Fitting a nanobody to an OB-fold protein

This site mixes aromatic and aliphatic side chains with arginines and exposed backbone groups. A binder must cover the oily patches without stranding polar atoms that would otherwise bond to water. The target is an OB-fold domain-containing protein from an Alcaligenaceae bacterium, and the binder is a nanobody. All structures and changes in binding described here come from computation, and none has been checked by experiment.

Target sequence: MPENDLFQSDPYVVAHPRALPFWEASERDCLLLPRCTSCGNAHWYPRSFCPHCHAENIVWRKASGQGHIYASSALRWRGEQYIVAYITLEEGPVMLTNIVECSIEQAAIGEPVAVQFVRIGRGRKVPVFGLNSR

Starting nanobody: QVQLQESGGGLVQAGGSLRLSCAASGSIFEDLDFGWYRQAPGKQRELVAVIGFILIMYADSVKGRFTISRDNAKNTVYLQMDSLRPEDTAVYYCNAMDTGYRVQEYWGQGTQVTVSS

Folding the sequences together gives this model.
Amino acid sequence: MPENDLFQSDPYVVAHPRALPFWEASERDCLLLPRCTSCGNAHWYPRSFCPHCHAENIVWRKASGQGHIYASSALRWRGEQYIVAYITLEEGPVMLTNIVECSIEQAAIGEPVAVQFVRIGRGRKVPVFGLNSR
Amino acid sequence: QVQLQESGGGLVQAGGSLRLSCAASGSIFEDLDFGWYRQAPGKQRELVAVIGFILIMYADSVKGRFTISRDNAKNTVYLQMDSLRPEDTAVYYCNAMDTGYRVQEYWGQGTQVTVSS
Repeated sequence: MPENDLFQSDPYVVAHPRALPFWEASERDCLLLPRCTSCGNAHWYPRSFCPHCHAENIVWRKASGQGHIYASSALRWRGEQYIVAYITLEEGPVMLTNIVECSIEQAAIGEPVAVQFVRIGRGRKVPVFGLNSR
Repeated sequence: QVQLQESGGGLVQAGGSLRLSCAASGSIFEDLDFGWYRQAPGKQRELVAVIGFILIMYADSVKGRFTISRDNAKNTVYLQMDSLRPEDTAVYYCNAMDTGYRVQEYWGQGTQVTVSS
């Protein structure tokens, strides 16, 4: 069975049609950010105008996938650790997602992280972050 | 410059339900991440649920009983709390994070939830 046969009906994919490029790129393990071509700034959430300068010439650009932890909170279940975090991306924007494959003690504010992609069920892939090799 | 106002708290018997509301004003609602936190007497504030662009997540203690949702038309975030237990007794706070231009965090004043046995 196809691994993503529910992609086109995934609630997160269908909720924001303007963001379809983001989700399509995530299927290819590529992080995209919207960027204004008038002022050069990246931003997050996707929108029709630049929140920095209000211009409407927005393009999608590949992001480095690098960032650092702005804030994190740990959730635990039966010895499993799940970390919710705000990540400051190298390009500037802050993104809410998970940090994986580490403990909350290792996921300290300011720690460098890099993107990886995980599939949610049979729907979308999502960007999550892991600590850079240490 | 976002203002958050919680409502819907109160006294309820164990096993009952409440729906908390968080009305937001003063910014573009659709551009915010939202969370619910709670603080019981003598304890630290803890994350209950968060709703963002990429994901929705719940604390383990409430998963399957609580549901976070947002209504963009009403500029309101909800926390539906089902199968309430005495240990859910706390002040519940709405949180919003604006990450679009400059990182800015906002908190509501809180609403009391009391679950009697």

Numbering runs sequentially along each chain, with no antibody scheme. Each step makes substitutions in the nanobody's parent sequence, the best design so far. CDR1, CDR2 and CDR3 are its binding loops.

What does Gly52Val/Leu55Val/Tyr101Arg do in CDR2 and CDR3?

Result: The variant is predicted to bind far worse and is dropped. In the parent, Gly52 grazes target Tyr45 and Leu96, Leu55 rests on target Thr97, and Tyr101 meets target His52. No reliable pose emerges afterward. Valine may crowd the space around glycine, though any of the three substitutions could be responsible.

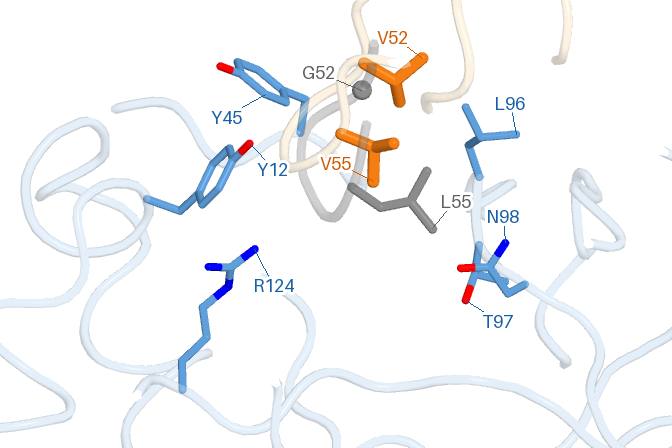
Leu55Val and Gly52Val near target Tyr45, Leu96 and Thr97, with old side chains gray, new ones orange and target residues blue. Here and below, any dashes link polar atoms that lie close in one sampled model; some don't hold up in repeat predictions, and the text doesn't count them.

How does Ile28Leu/Tyr101Trp fare in CDR1 and CDR3?

Result: It is expected to be a weaker binder, so the parent stays. Leu28 reaches target Phe49, where isoleucine had no steady partner. Trp101 keeps tyrosine's contact with target His52, hydrogen-bonds to it and touches target Asn41. Binder Ile54 loses target Trp44, but the contacts do not clearly explain the decline.

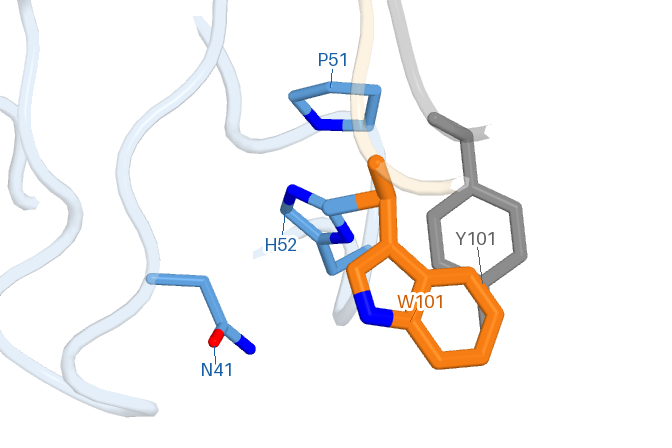
Tyr101Trp beside target Asn41, Pro51 and His52.

What follows from Phe34Val/Val103Pro, in CDR1 and CDR3?

Result: This design is predicted to bind better and becomes the parent sequence. Position 34 has no steady target contact either way, and Pro103 keeps valine's contact with target Val94 while losing Tyr70. Framework Tyr37 and Leu47 now engage target Ser73, although binder Asp31 loses its salt bridge to target Arg47. The benefit may be indirect, through a stiffer loop or altered seating.

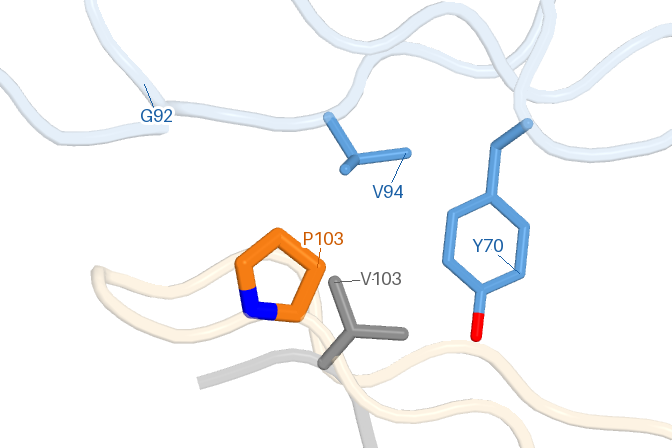
Val103Pro near target Tyr70, Gly92 and Val94.

What happens with Phe53Trp/Met97Phe, in CDR2 and CDR3?

Result: The pair is predicted to bind much worse and is discarded. Phe53 sits in a largely aromatic target pocket that includes Phe22, Trp23, Trp44 and Tyr45, while Met97 lies against target Tyr70, Tyr86 and Val94. The variant has no dependable pose, perhaps because one or both bulkier side chains cannot fit.

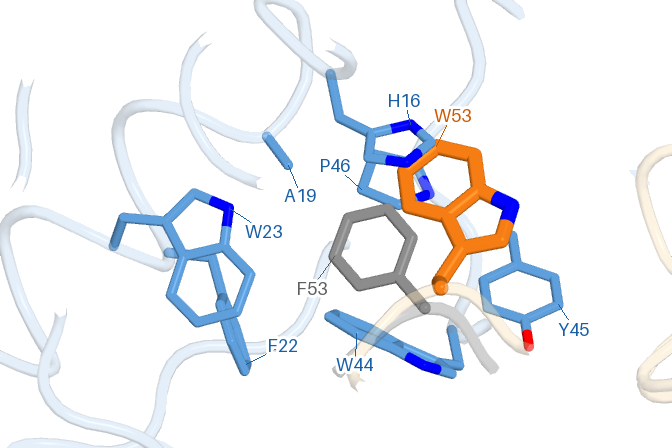
Phe53Trp among target Phe22, Trp23, Trp44 and Tyr45.

How about Asp31Tyr/Ile54Lys, in CDR1 and CDR2?

Result: A far weaker binder is expected, and the parent is kept. Asp31 touches target Tyr45, and Ile54 nestles against target Met95, Thr97, Val126 and Pro127. The variant cannot be placed with confidence. Burying lysine's charge in that mostly nonpolar patch is a plausible cost.

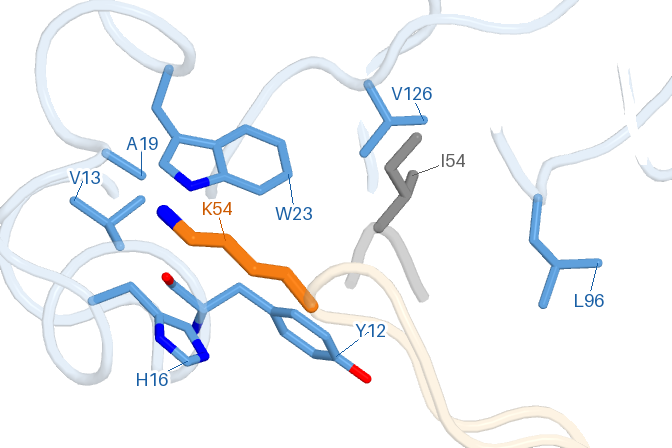
Ile54Lys, overlaid on the parent's pose, near target Tyr12, Trp23 and Val126.

What comes of Asp33Glu/Tyr101Gln, in CDR1 and CDR3?

Result: Predicted binding is about the same, and the parent stays. Glu33 keeps aspartate's contacts with target Tyr86 and Leu96, adding packing on Tyr45 and a hydrogen bond to the Leu96 backbone. Gln101, like tyrosine, touches target His52, and also hydrogen-bonds to it. Losses elsewhere, including binder Val50's contact with target Leu96, may offset these gains.

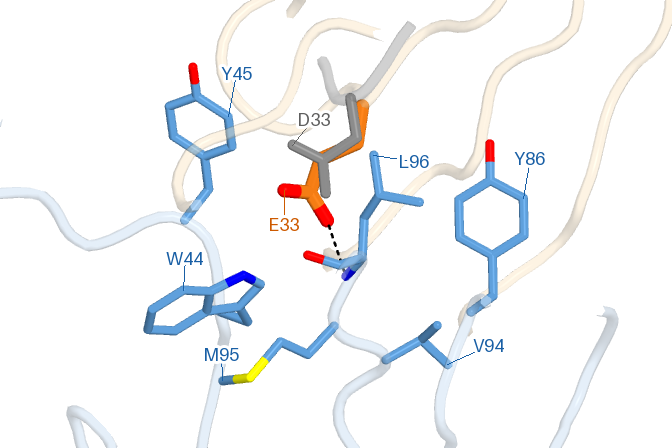
Asp33Glu near target Tyr45, Tyr86 and Leu96.

What does Gly52Thr/Ala59Val do within CDR2?

Result: It is predicted to bind far worse and is set aside. Gly52 only brushes target Tyr45 and Leu96, as Ala59 does target Leu75 and Arg76. With branched replacements, no convincing pose remains. Light contact need not mean spare room, and glycine may also allow a backbone shape that threonine resists.

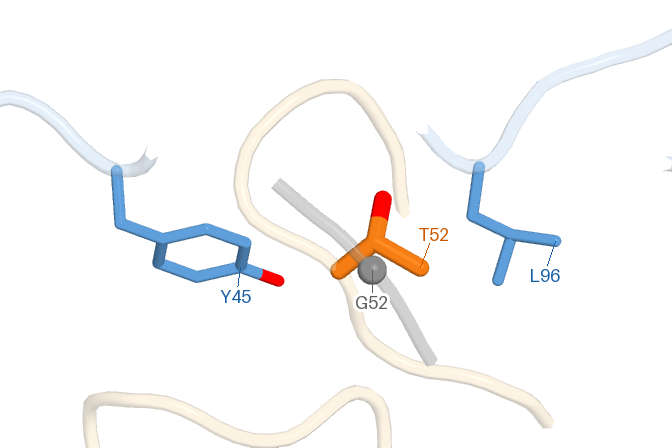
Gly52Thr beside target Tyr45 and Leu96.

How does Phe53Ser/Ile54His/Glu105Gly perform, across CDR2 and CDR3?

Result: This variant is expected to be a much weaker binder and is not retained. It replaces the ring in the aromatic pocket, the isoleucine against target Met95 and Pro127, and the glutamate lying on target Tyr70. Its pose is uncertain, and lost nonpolar packing is a likely cause.

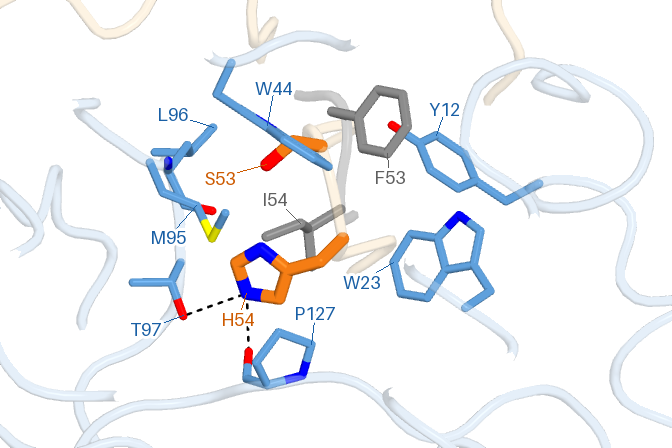
Ile54His and Phe53Ser near target Trp23, Trp44, Met95 and Pro127.

What is the effect of Tyr58Glu/Gly100Trp, in CDR2 and CDR3?

Result: The design is predicted to bind better and is carried forward. Position 58 barely meets the target before or after. Gly100 had no steady partner, whereas Trp100 covers target His43, Pro51 and His52 and hydrogen-bonds to His52 through backbone. That newly covered surface probably helps, though it is not tested alone.

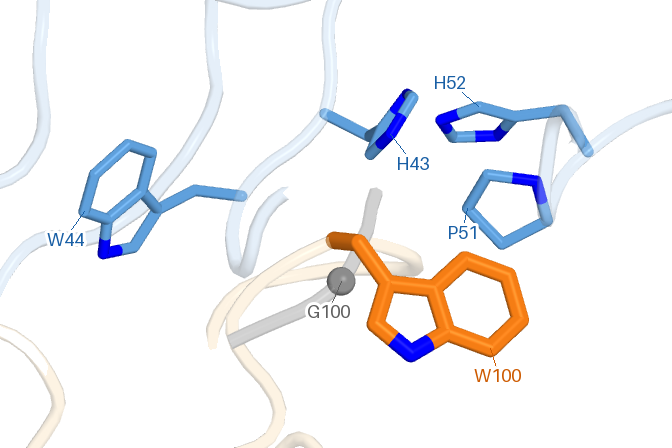
Gly100Trp beside target His43, Pro51 and His52.

What happens when Asp33Leu/Phe53Asn/Trp100Ser alters all three loops?

Result: The variant is predicted to bind worse, leaving the parent in place. Leu33 adds target Tyr86 and Met95 to aspartate's contact with Leu96. However, Asn53 retains only target Trp44 and Tyr45 from the pocket, and Ser100 loses tryptophan's contacts. Those losses seem to outweigh the new packing.

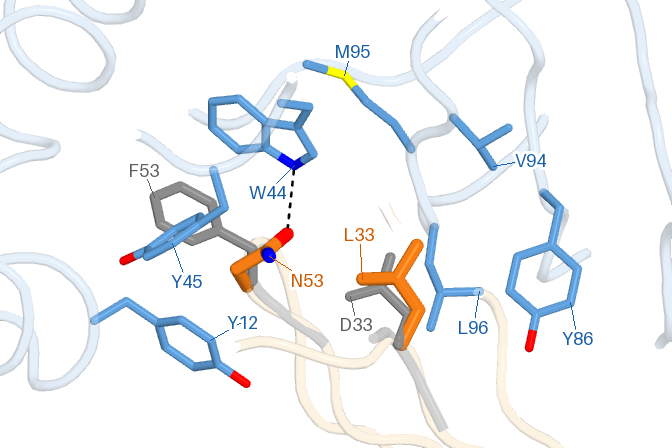
Phe53Asn and Asp33Leu near target Trp44, Tyr45, Tyr86 and Leu96.

How does Asp31Met/Asp33Glu/Trp100Leu fare in CDR1 and CDR3?

Result: It is expected to be a stronger binder and becomes the parent sequence. Met31 gives up aspartate's contacts, including a regained salt bridge to target Arg47, and Leu100 keeps only target Pro51. Where Asp33 just touched target Leu96, Glu33 also packs on Tyr45 and hydrogen-bonds with Trp44, Tyr86 and the Leu96 backbone. Its longer reach may help, but Asp33Glu brought no net gain alongside Tyr101Gln, so the credit stays with the combination.

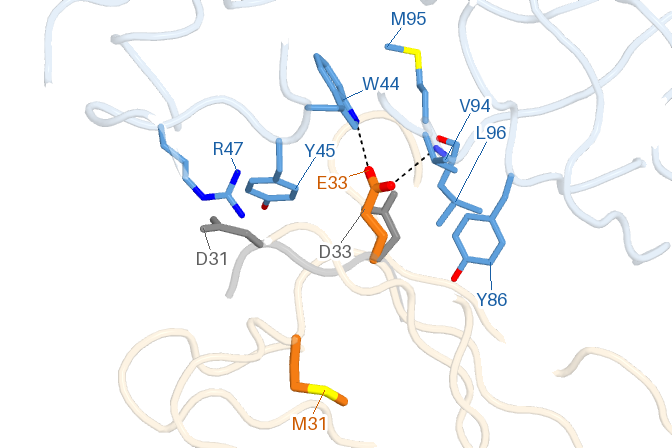
Asp33Glu and Asp31Met near target Trp44, Tyr45, Arg47, Tyr86 and Leu96.

What does Val34Ile/Val50Glu/Leu55Asp do in CDR1 and CDR2?

Result: It is predicted to bind far worse and is dropped. Val34 skims target Tyr86 and Leu96, Val50 sits against target Val84 and Leu96, and Leu55 rests on target Thr97. No reliable pose is found, possibly because the new carboxylates lose water without finding partners.

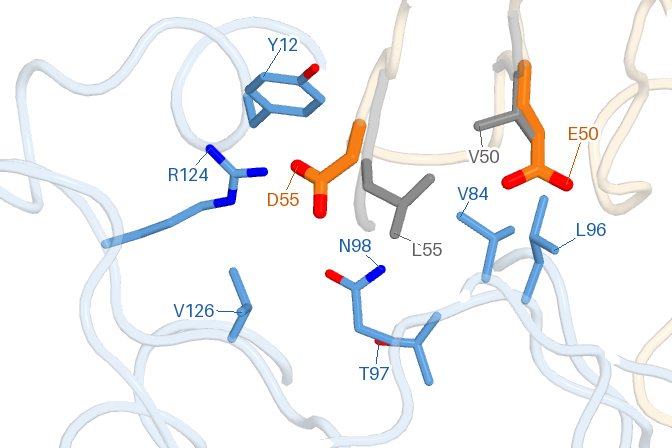
Leu55Asp and Val50Glu, overlaid on the parent's pose, near target Val84, Leu96 and Thr97.

What follows from Glu30Ile/Ile56Gln/Asn95Leu, one substitution in each loop?

Result: A much weaker binder is expected, so the parent stands. Ile30 loses glutamate's salt bridge to target Arg47, and Leu95 loses asparagine's hydrogen bond to target Tyr86. Gln56 only grazes target Tyr12, which isoleucine held through packing and a backbone hydrogen bond. The pose shifts and binder Glu33 loses its bonds to target Tyr86 and Leu96, suggesting that these contacts support one another.

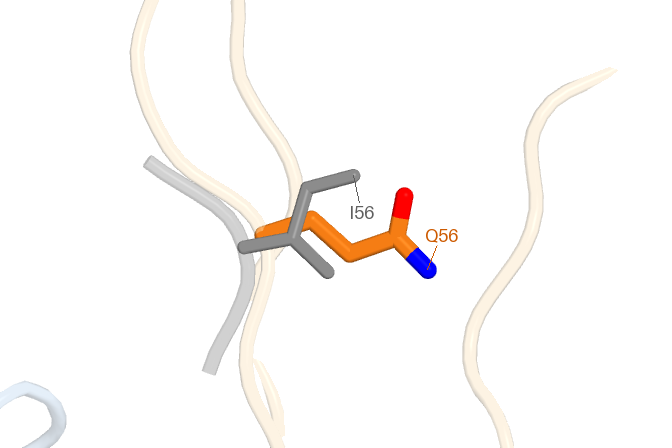
Ile56Gln, with the parent overlaid on the new pose and no target residue near enough to draw.

How about Glu33Val/Met57Phe, in CDR1 and CDR2?

Result: The pair is predicted to bind far worse and is discarded, with no trustworthy pose. Valine cannot reproduce Glu33's side-chain hydrogen bonds. A rigid phenyl ring may also fit poorly where flexible Met57 lies against target Leu75, Trp77 and Tyr82.

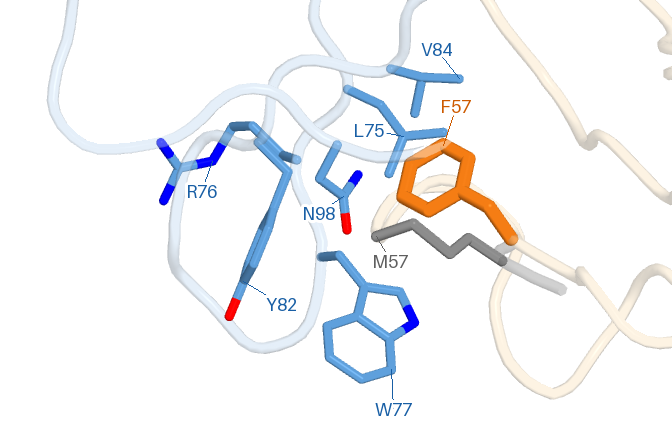
Met57Phe, overlaid on the parent's pose, near target Leu75, Trp77 and Tyr82.

What comes of Leu32Arg/Ala96Ile, in CDR1 and CDR3?

Result: The variant is expected to be a far weaker binder and is not kept. Position 32 still packs on target Tyr45, and position 96 still only brushes target Tyr86. These unchanged contacts do not explain the decline.

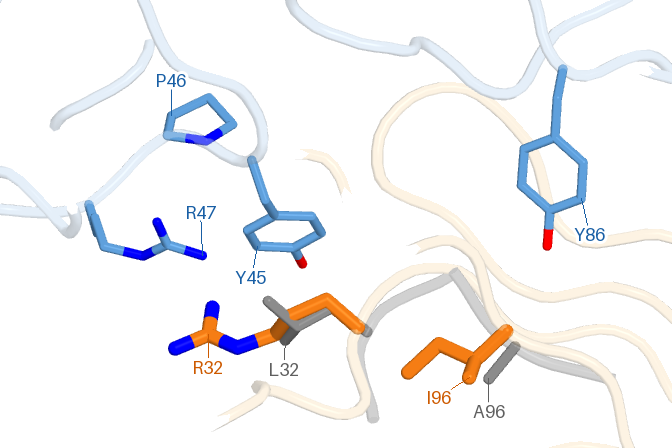
Leu32Arg and Ala96Ile near target Tyr45, Arg47 and Tyr86.

What is the effect of Glu30Asp/Phe53Lys, in CDR1 and CDR2?

Result: It is predicted to bind much worse, and the parent remains. The acid paired with target Arg47 is shortened, and the ring in the aromatic pocket gives way to a charged chain. The variant has no credible pose. Losing the ring is the likelier cause, given the other substitutions at position 53.

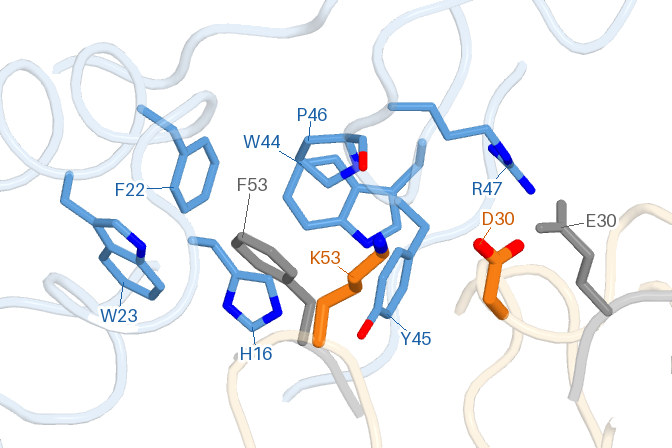
Phe53Lys and Glu30Asp, overlaid on the parent's pose, near target Trp23, Trp44, Tyr45 and Arg47.

How does Gly52Phe/Phe53Gly fare within CDR2?

Result: The swap is predicted to bind far worse and is set aside. It removes the ring from the pocket and puts one where glycine skirts target Tyr45 and Leu96. No dependable pose results, suggesting that the ring's exact placement matters.

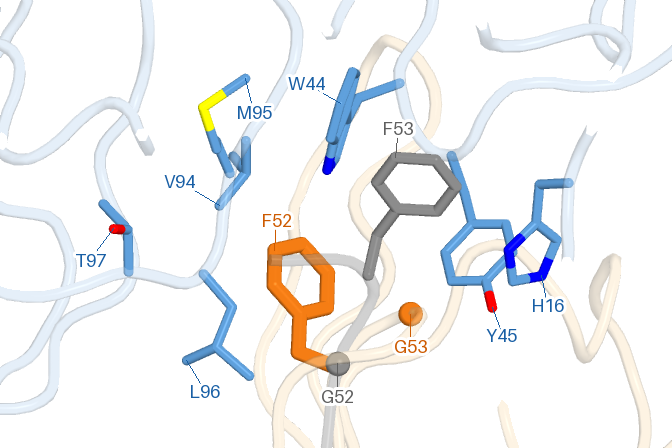
Phe53Gly and Gly52Phe, overlaid on the parent's pose, near target Trp44, Tyr45 and Leu96.

The best design overall comes from step 11 and carries Asp31Met/Asp33Glu/Phe34Val/Tyr58Glu/Gly100Leu/Val103Pro. It is predicted to bind far better than the starting nanobody, with a confidently modelled interface.

Final nanobody: QVQLQESGGGLVQAGGSLRLSCAASGSIFEMLEVGWYRQAPGKQRELVAVIGFILIMEADSVKGRFTISRDNAKNTVYLQMDSLRPEDTAVYYCNAMDTLYRPQEYWGQGTQVTVSS

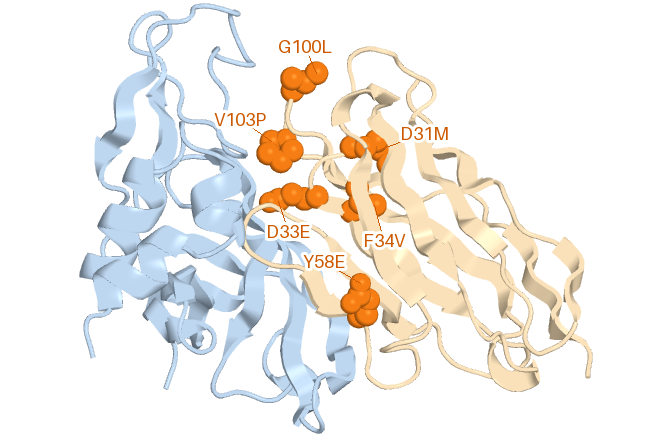
The final complex, with the target pale blue, the nanobody pale orange and side chains that differ from the start as orange spheres.

What does this target want from a binder? The predictions favor a nonpolar CDR2, with Phe53 in the aromatic pocket beside a small Gly52. Binder Val50, Ile54, Leu55, Ile56 and Met57 extend the packing from target Tyr12 across Leu96 and Thr97 to Leu75. In CDR3, they favor Met97 against target Tyr70, Tyr86 and Val94, Pro103 on target Val94, and a sizable hydrophobic residue at position 100 over target Pro51.

Polar groups are favored where they have partners: binder Glu30 with target Arg47, Glu33 with target Trp44 and the Leu96 backbone, and Asn95 with target Tyr86. Framework Tyr37 and Asp60 add hydrogen bonds to target Ser73 and the stretch from Arg76 to Gly79.

The predictions argue against enlarging Gly52, replacing Phe53, or putting charges at positions 50, 54 and 55. Because every step combines substitutions, these preferences are inferences from recurring patterns and modelled contacts.